Researcher: The target is DEP domain-containing protein 1: GSSGSSGYRATKLWNEVTTSFRAGMPLRKHRQHFKKYGNCFTAGEAVDWLYDLLRNNSNFGPEVTRQQTIQLLRKFLKNHVIEDIKGRWGSENVDDNNQLFRFPA
The starting design is a 78-residue minibinder: EEQKVSEEEIKKFFEEKFEELKKELEEEEGLSLEEKLERILDELMYEFDKKWPNIPPSHHIQAIGLLFDLYLEFKKEQ

Co-folded model of the target and the binder:
């Protein structure tokens, strides 16, 4: 479609993904270093979930890679779609690992 | 024939075009900052598709991430 007349494509795609992520990402209890954290997820859990979402979305197609998904998750941290368990955000310090994140309140 | 492009290439492309479009929209009166930004991001997606017409759609994941980096940075400068 033409730019501007069918809505803002970049914003639509971003909002579709972020809204689906916030609405559908399973939140769990996690224990690390004998501390318990609720309503959170690991980076790996988020990458797995987003990867499945994105590769099944017709806008992105089945050729989505895990690295593209990790990069998107990094942008989510930078843009405060998510934050680490201590409420920090603004960096791109995300890898496919067991670091804990949460959605901001 | 599938194209492959690095995130760095996309980033440079968007940064150059963003500056051009910012200059064009600075002369437009009656648009809010948010409206200007939305138009710029939409035009950048159009220019991306023109630059790499055979790129797999999955690269739009990288594109929207980079576009929202620019959005955030531009809003901070205001």
């Amino acid at each position: 479609g033409s730019s501007g007349s069918s809505g803002y494509r970049a914003t639509k795609l971003w909002n579709e993904v972020t809204t689906s992520f916030r609405a559908g990402m399973p939140l769990r209890k996690h224990r690390q270093h004998f501390k318990k954290y609720g309503n959170c997820f690991t980076a790996g859990e988020a990458v797995d979930w987003l990867y499945d979402l994105l590769r099944n979305n017709s806008n992105f197609g089945p050729e989505v890679t895990r690295q593209q998904t990790i990069q998107l998750l990094r942008k989510f941290l930078k843009n405060h779609v998510i934050e680490d368990i201590k409420g920090r955000w603004g960096s791109e310090n995300v890898d496919d690992n067991n670091q804990l994140f949460r959605f901001p309140a | 024939e599938e194209q492959k492009v690095s995130e760095e290439e996309i980033k440079k492309f968007f940064e150059e075009k963003f500056e051009e479009l910012k200059k064009e929209l600075e002369e437009e009166e009656g648009l809010s900052l948010e409206e200007k930004l939305e138009r710029i991001l939409d035009e950048l997606m159009y220019e991306f598709d023109k630059k790499w017409p055979n790129i797999p759609p999955s690269h739009h994941i990288q594109a929207i991430g980079l576009l929202f980096d620019l959005y955030l940075e531009f809003k901070k400068e205001q």
How does it sit?

Modeller: Mainly on its second and third helices. From helix 2, Glu38, Asp42 and Met45 meet the target's Tyr8 to Thr11, and Asp49 forms a salt bridge with target Arg9. From helix 3, Ile61, Ile64 and Phe68 cover a hydrophobic patch including the target's Leu13, Trp14, Phe60 and Leu72, while Asp69 pairs with target Lys75 and Lys78. Every structure here, like every gain, loss or tie, is computed rather than measured.

Researcher: Binder Met45 rests on target Arg9 and Ala10, Pro57 on target Phe60, and Tyr46 has no lasting partner. Does p.Met45Leu + p.Tyr46Glu + p.Pro57Lys weaken binding?

Modeller: No, predicted binding is far stronger, and this becomes the current lead. Leu45 keeps methionine's contacts, and Glu46 stays free. Lys57 lies against target Asn59 and Phe60 and hydrogen-bonds to the target's Ser58 backbone. That extra hold on the loop may help, though no mutation is tested alone.

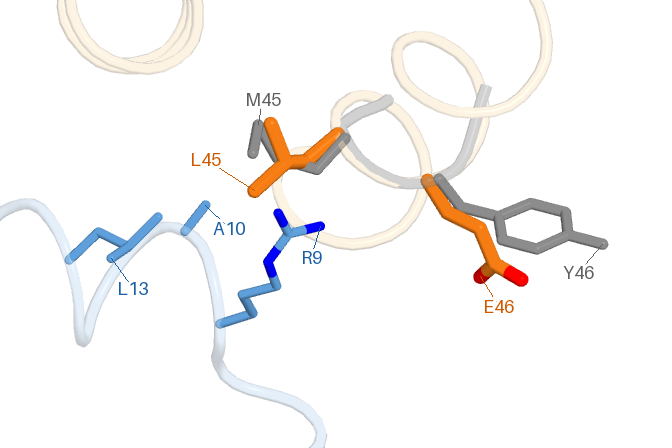
The p.Met45Leu + p.Tyr46Glu mutations near target Arg9, Ala10 and Leu13, with old side chains gray, new ones orange and target residues blue. The close-ups each come from a single predicted structure, whose polar contacts are dashed; the text goes by what most predictions agree on, which may be fewer bonds.

Researcher: Binder Asp49 pairs with target Arg9, and Ser58 touches target Val64 and bonds backbone to backbone with Phe60. If built, would p.Asp49Met + p.Ser58Lys beat the current lead?

Modeller: Probably not; it is predicted to fall far short. Lys58 keeps the backbone bond and reaches target Glu63, but Met49 moves to target Tyr8. Losing the salt bridge is a plausible cause.

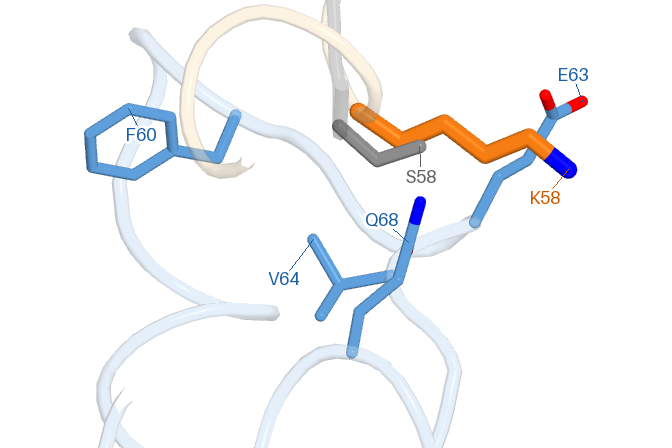
The p.Ser58Lys mutation with target Phe60, Glu63, Val64 and Gln68.

Researcher: Binder Gly65 grazes target Trp14 and Lys75, and Phe68 lies on target Thr11 and Trp14. Assume p.Gly65Met + p.Phe68Met is introduced. Is binding predicted to drop?

Modeller: Yes, it is predicted to drop. Met68 keeps only Trp14. Met65 reaches target Gln71, Leu72 and Lys75, but binder Ile61 loses that leucine and Gln62 loses its hydrogen bond to target Gln68. The new contacts may come at their neighbours' expense.

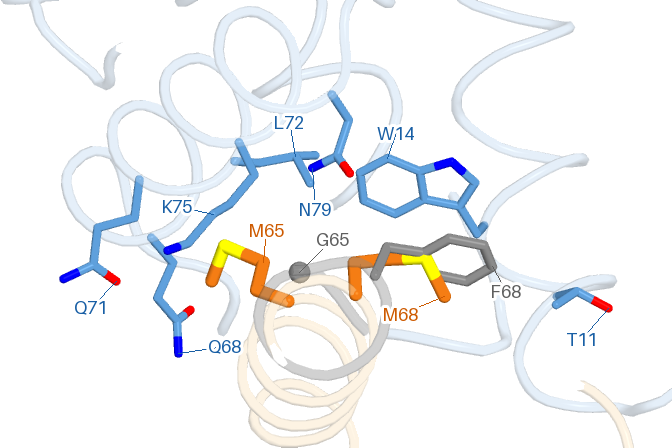
The p.Gly65Met + p.Phe68Met mutations with target Thr11, Trp14, Gln71, Leu72 and Lys75.

Researcher: Binder Ile61 nestles among target Leu54, Phe60, Val64, Gln68 and Leu72. Glu38 touches target Tyr8, Leu67 skims Ala10, and Phe68 covers Thr11 and Trp14. Is p.Glu38Thr + p.Ile61Phe + p.Leu67Asn + p.Phe68Gln worth pursuing?

Modeller: No, predicted binding is much worse. Phe61 retains only target Phe60 and Leu72, suggesting a ring fits this pocket poorly. Thr38 and Asn67 hardly engage, binder Gln68 keeps Trp14, and helix 2 loses several links to target Arg9.

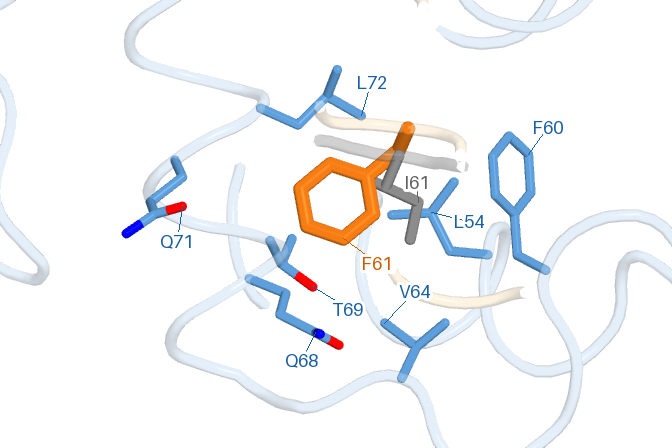
The p.Ile61Phe mutation with target Leu54, Phe60, Val64 and Leu72.

Researcher: Binder Lys57 holds the target loop at Asn59, and His60 touches target Phe60 and hydrogen-bonds to Arg9. Gly65 and Phe68 sit as before. Does p.Lys57Gly + p.His60Leu + p.Gly65Met + p.Phe68Gln affect binding at all?

Modeller: Yes, the prediction is weaker. Leu60 gains target Leu13, Met65 again reaches target Leu72, and binder Gln68 bonds to target Asn79. However, Gly57 nearly lets go of the loop and Ile61 loses target Val64 and Gln68, which may outweigh those gains.

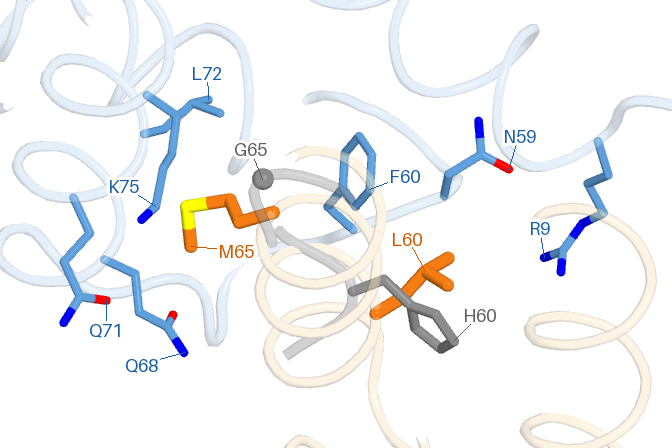
The p.His60Leu + p.Gly65Met mutations with target Arg9, Phe60, Gln71, Leu72 and Lys75.

Researcher: Binder His60 still meets target Arg9 and Phe60, and Phe68 meets Thr11 and Trp14. Does p.His60Leu + p.Phe68Met make a weaker binder?

Modeller: No, a stronger one in the prediction, and it becomes the current lead. Leu60 lies against target Leu13 and Phe60, and Met68 against Trp14. Leucine plausibly suits that greasy surface better than histidine. Both mutations appeared in weaker mutants, so their company matters.

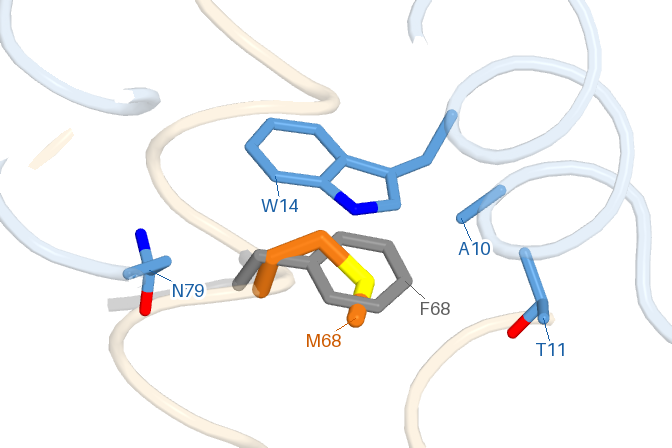
The p.Phe68Met mutation with target Ala10, Thr11, Trp14 and Asn79.

Researcher: Binder Glu46 has no regular partner, while Ile61 fills the pocket of target Leu54, Phe60, Val64 and Leu72. Would p.Glu46Val + p.Ile61Tyr outdo the current lead?

Modeller: Probably not; predicted binding is far poorer, with no reliable placement on the target. As with phenylalanine, the ring at 61 may be too bulky, and burying a hydroxyl could add to the cost.

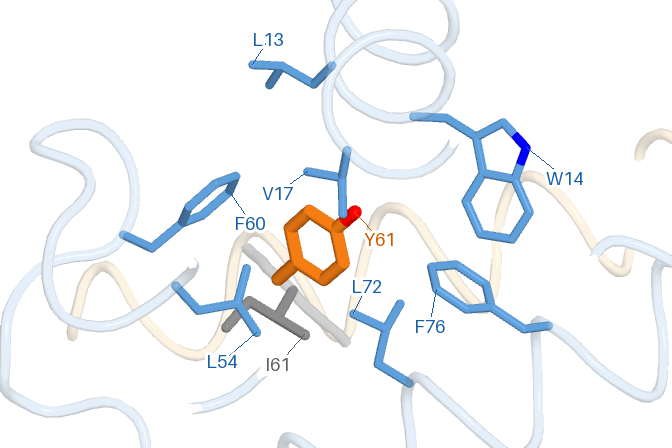
The p.Ile61Tyr mutation with target Trp14, Leu54, Phe60 and Leu72.

Researcher: Binder Glu7, on helix 1, touches target Gln71, Lys57 holds the Asn59 loop, and Leu67 brushes Ala10. With p.Glu7Ile + p.Lys57Phe + p.Leu67Ser, is binding predicted to drop?

Modeller: Yes, it is predicted to drop sharply. The binder's position becomes uncertain, so contacts cannot explain it, although phenylalanine could not supply a side-chain hydrogen bond as lysine can.

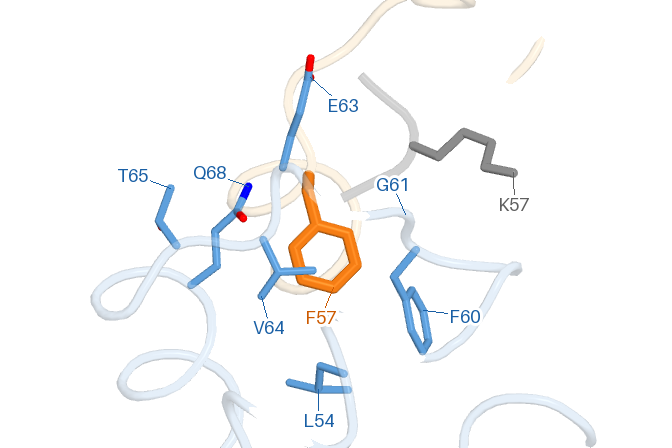
The p.Lys57Phe mutation, laid onto the earlier design's pose, with target Leu54, Phe60, Glu63 and Val64.

Researcher: Binder Glu2 and Pro56 sit by target Glu63. Asp42 touches target Gly7 and bonds to the backbone of Tyr8 and Arg9, and Leu60 covers Leu13 and Phe60. Is p.Glu2Lys + p.Asp42Leu + p.Pro56Glu + p.Leu60Ala worth pursuing?

Modeller: No, it is predicted to bind far worse, and no dependable pose emerges. Leucine's side chain cannot accept backbone hydrogen bonds, and alanine covers less surface; either could contribute.

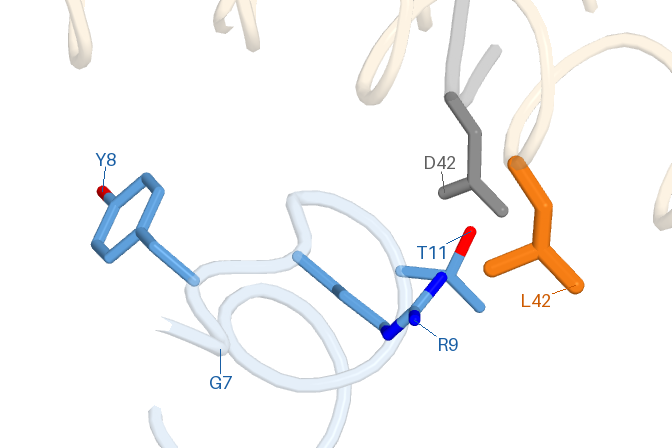
The p.Asp42Leu mutation with target Gly7, Tyr8, Arg9 and Thr11.

Researcher: Binder Asp42, Lys57 and Leu60 have those same partners, and Met68 rests on target Trp14. Does p.Asp42Ala + p.Lys57Arg + p.Leu60Ala + p.Met68Gln do anything to binding?

Modeller: Yes, it greatly weakens predicted binding, again without a trustworthy pose. Like the previous mutant, it removes both Asp42 and Leu60, which casts suspicion on them without separating their roles.

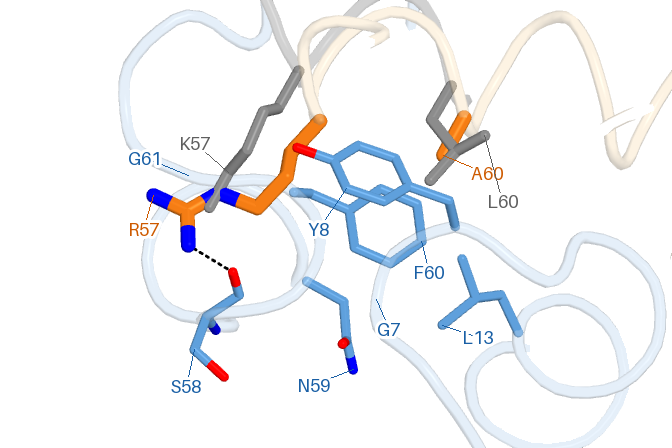
The p.Lys57Arg + p.Leu60Ala mutations with target Leu13, Ser58, Asn59 and Phe60.

Researcher: Binder His59 just reaches target Gln68, and Gln62 hydrogen-bonds to target Gln68 and Gln71. Does p.His59Tyr + p.Gln62Tyr weaken binding?

Modeller: No, predicted binding is about unchanged, so the current lead stays. Tyr59 remains marginal, while Tyr62 lies against both glutamines, apparently trading hydrogen bonds for comparably useful packing.

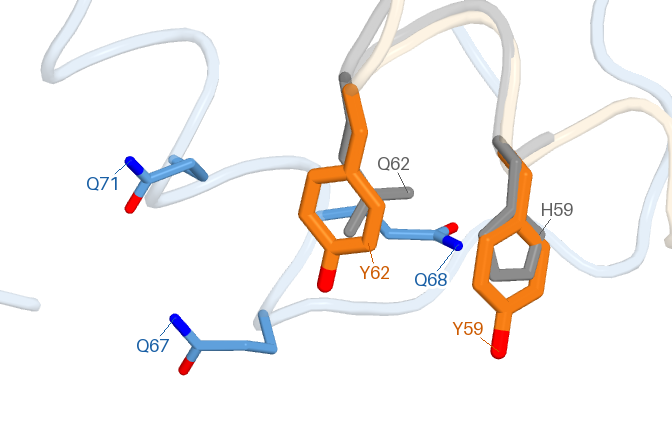
The p.His59Tyr + p.Gln62Tyr mutations with target Gln67, Gln68 and Gln71.

Researcher: Binder Leu41 touches target Ala10, and Gly65 grazes Trp14 and Lys75. Would p.Leu41Phe + p.Gly65Gln beat the current lead?

Modeller: Probably not; it is predicted to trail badly. Phe41 still meets Ala10. Gln65 contacts target Gln71, Leu72 and Lys75 and bonds to the target's Gln68 backbone, but binder Gln62 loses that residue and Glu7 stops packing on Gln71. Added bulk may displace established contacts.

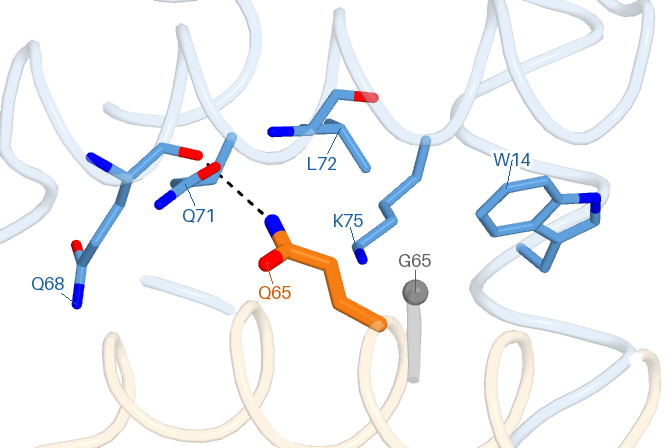
The p.Gly65Gln mutation with target Trp14, Gln68, Gln71, Leu72 and Lys75.

Researcher: Binder Glu7 touches target Gln71, Glu38 meets Tyr8 and bonds to Thr11, Leu60 covers Leu13 and Phe60, and Gln62 holds both target glutamines. Assume p.Glu7Asp + p.Glu38Asp + p.Leu60Ile + p.Gln62Leu. Does predicted binding fall?

Modeller: Yes, steeply. Asp7 bonds to Gln71, but Asp38 loses Thr11, Ile60 loses Leu13, and Leu62 has no stable partner. Even conservative swaps seem to sacrifice reach or fit.

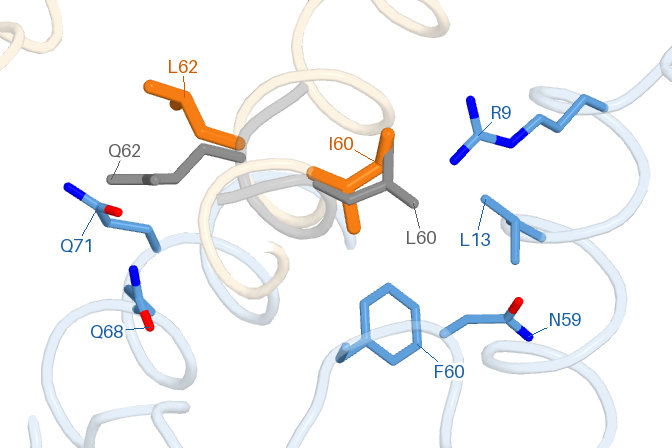
The p.Leu60Ile + p.Gln62Leu mutations with target Leu13, Phe60, Gln68 and Gln71.

Researcher: Binder Glu43 has no lasting partner, Asp49 pairs with target Arg9, and His59 and Gln62 face the target glutamines. Is p.Glu43Ile + p.Asp49Glu + p.His59Tyr + p.Gln62Tyr worth pursuing?

Modeller: Yes, it is predicted to bind better and becomes the current lead. Glu49 keeps the salt bridge, Ile43 stays clear of the target, and binder Leu67 settles onto target Ala10. The tyrosines sit as they did when neutral, so the gain seems to require Ile43, Glu49 or both. Glutamate's extra reach might suit Arg9.

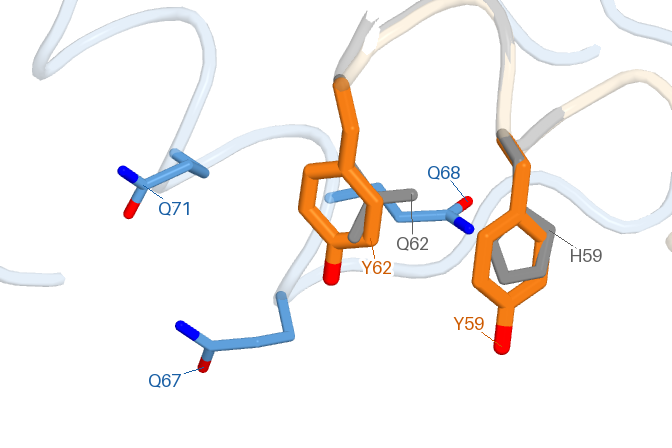
The p.His59Tyr + p.Gln62Tyr mutations beside target Gln67, Gln68 and Gln71.

Researcher: Binder Glu7 now also hydrogen-bonds to target Gln71, and Gly65 still skims Trp14 and Lys75. Does p.Glu7Lys + p.Gly65Met change binding at all?

Modeller: Not really; the prediction is level, and the current lead stays. Lys7 keeps the bond but approaches the like-charged target Lys75. Met65 contacts target Gln71, Leu72 and Lys75, so it can be accommodated here, without evident benefit.

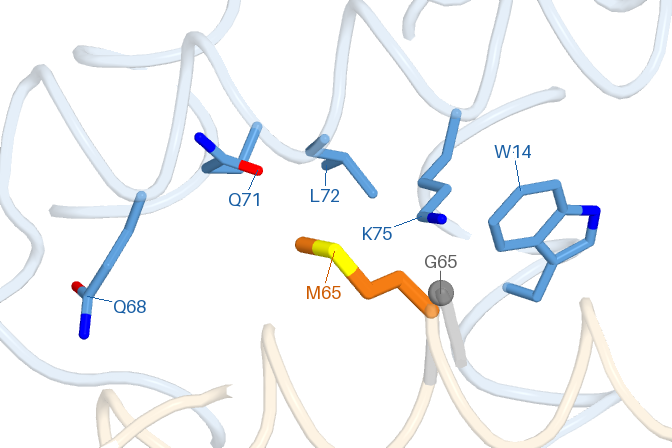
The p.Gly65Met mutation with target Trp14, Gln71, Leu72 and Lys75.

Researcher: Binder Pro56 touches target Glu63, and Lys57 holds the Asn59 loop. Asp69 pairs with target Lys75 and Lys78 and bonds to Asn79, which binder Leu72 also touches. Does p.Pro56Trp + p.Lys57Val + p.Asp69Glu + p.Leu72Trp weaken binding?

Modeller: Yes, it is predicted to be far weaker. Both tryptophans and Val57 make only glancing contact, and binder Ser58 loses its backbone bond to target Phe60. Glu69 keeps both salt bridges but loses Asn79. Both ends of the interface appear to loosen.

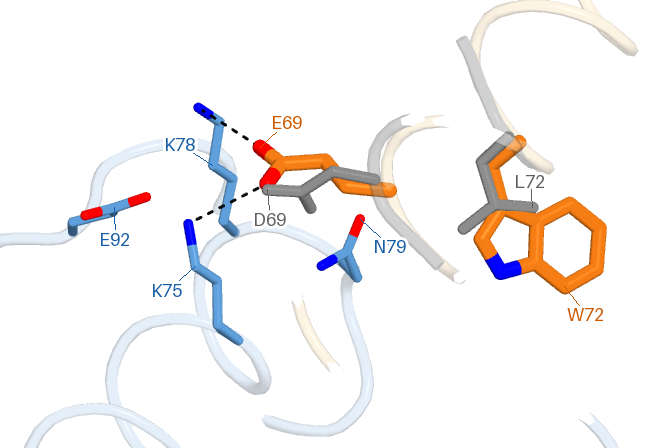
The p.Asp69Glu + p.Leu72Trp mutations with target Lys75, Lys78, Asn79 and Glu92.

Researcher: Binder Glu7 bonds to target Gln71, Glu38 to Thr11, and Ser58 to target Phe60 and Gln68, while Asp69 holds the lysines and Asn79. Would p.Glu7Lys + p.Glu38Asp + p.Ser58Ile + p.Asp69Glu beat the current lead?

Modeller: Probably not; it is predicted to fall far short. Lys7 keeps its bond, and Ile58 gains target Leu54 but loses both hydrogen bonds. Asp38 hardly reaches Thr11, and Glu69 loses the Asn79 bond and the Lys78 salt bridge. Extra packing apparently fails to repay these polar losses.

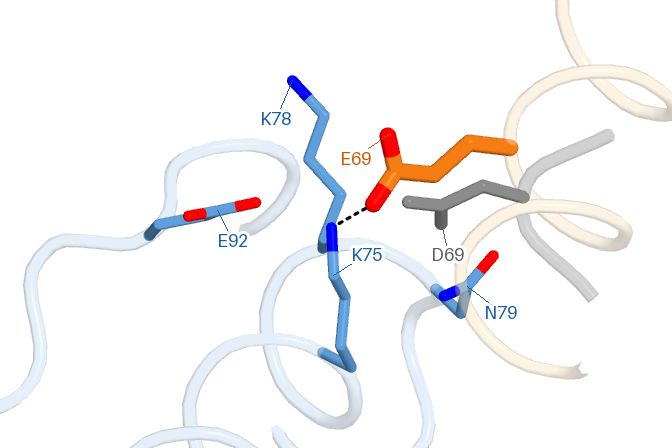
The p.Asp69Glu mutation with target Lys75, Lys78, Asn79 and Glu92.

Researcher: Which design comes out best?

Modeller: The current lead, predicted with a confident interface to bind far better than the start. It carries p.Glu43Ile + p.Met45Leu + p.Tyr46Glu + p.Asp49Glu + p.Pro57Lys + p.His59Tyr + p.His60Leu + p.Gln62Tyr + p.Phe68Met.
Its sequence is: EEQKVSEEEIKKFFEEKFEELKKELEEEEGLSLEEKLERILDILLEEFEKKWPNIPKSYLIYAIGLLMDLYLEFKKEQ

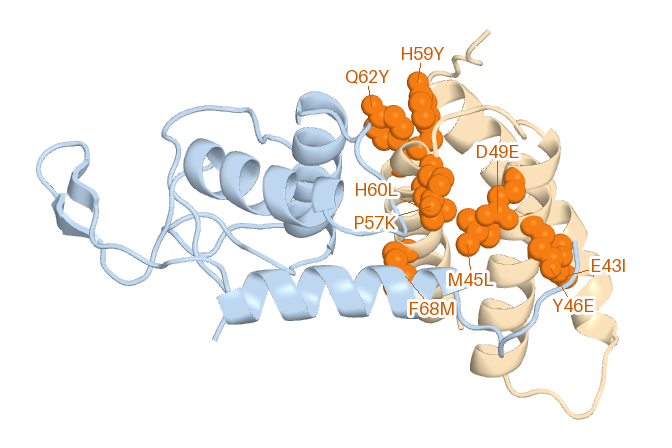
The whole final complex, with the target pale blue, the binder pale orange and side chains that differ from the start as orange spheres.

Researcher: What does this target want from a binder?

Modeller: The predictions favor a nonaromatic hydrophobic centre: binder Leu60, Ile61, Ile64 and Met68 against the target's patch around Trp14 and Phe60. On helix 2, they favor Leu45 over target Arg9 and Ala10, Glu38 reaching Thr11, Asp42 bonding to the target backbone, and an acid at 49 for Arg9. Binder Lys57 and Ser58 hold the target's Phe60 loop, glutamine or tyrosine at 62 meets its glutamines, and Asp69 serves its lysines and Asn79.

They disfavor rings at binder position 61, shortening 38 or 60, lengthening 69, and giving up the hydrogen bonds at 42, 57 and 58. Filling the space at Gly65 brings no clear gain. Since mutations always come in groups, each preference remains an inference.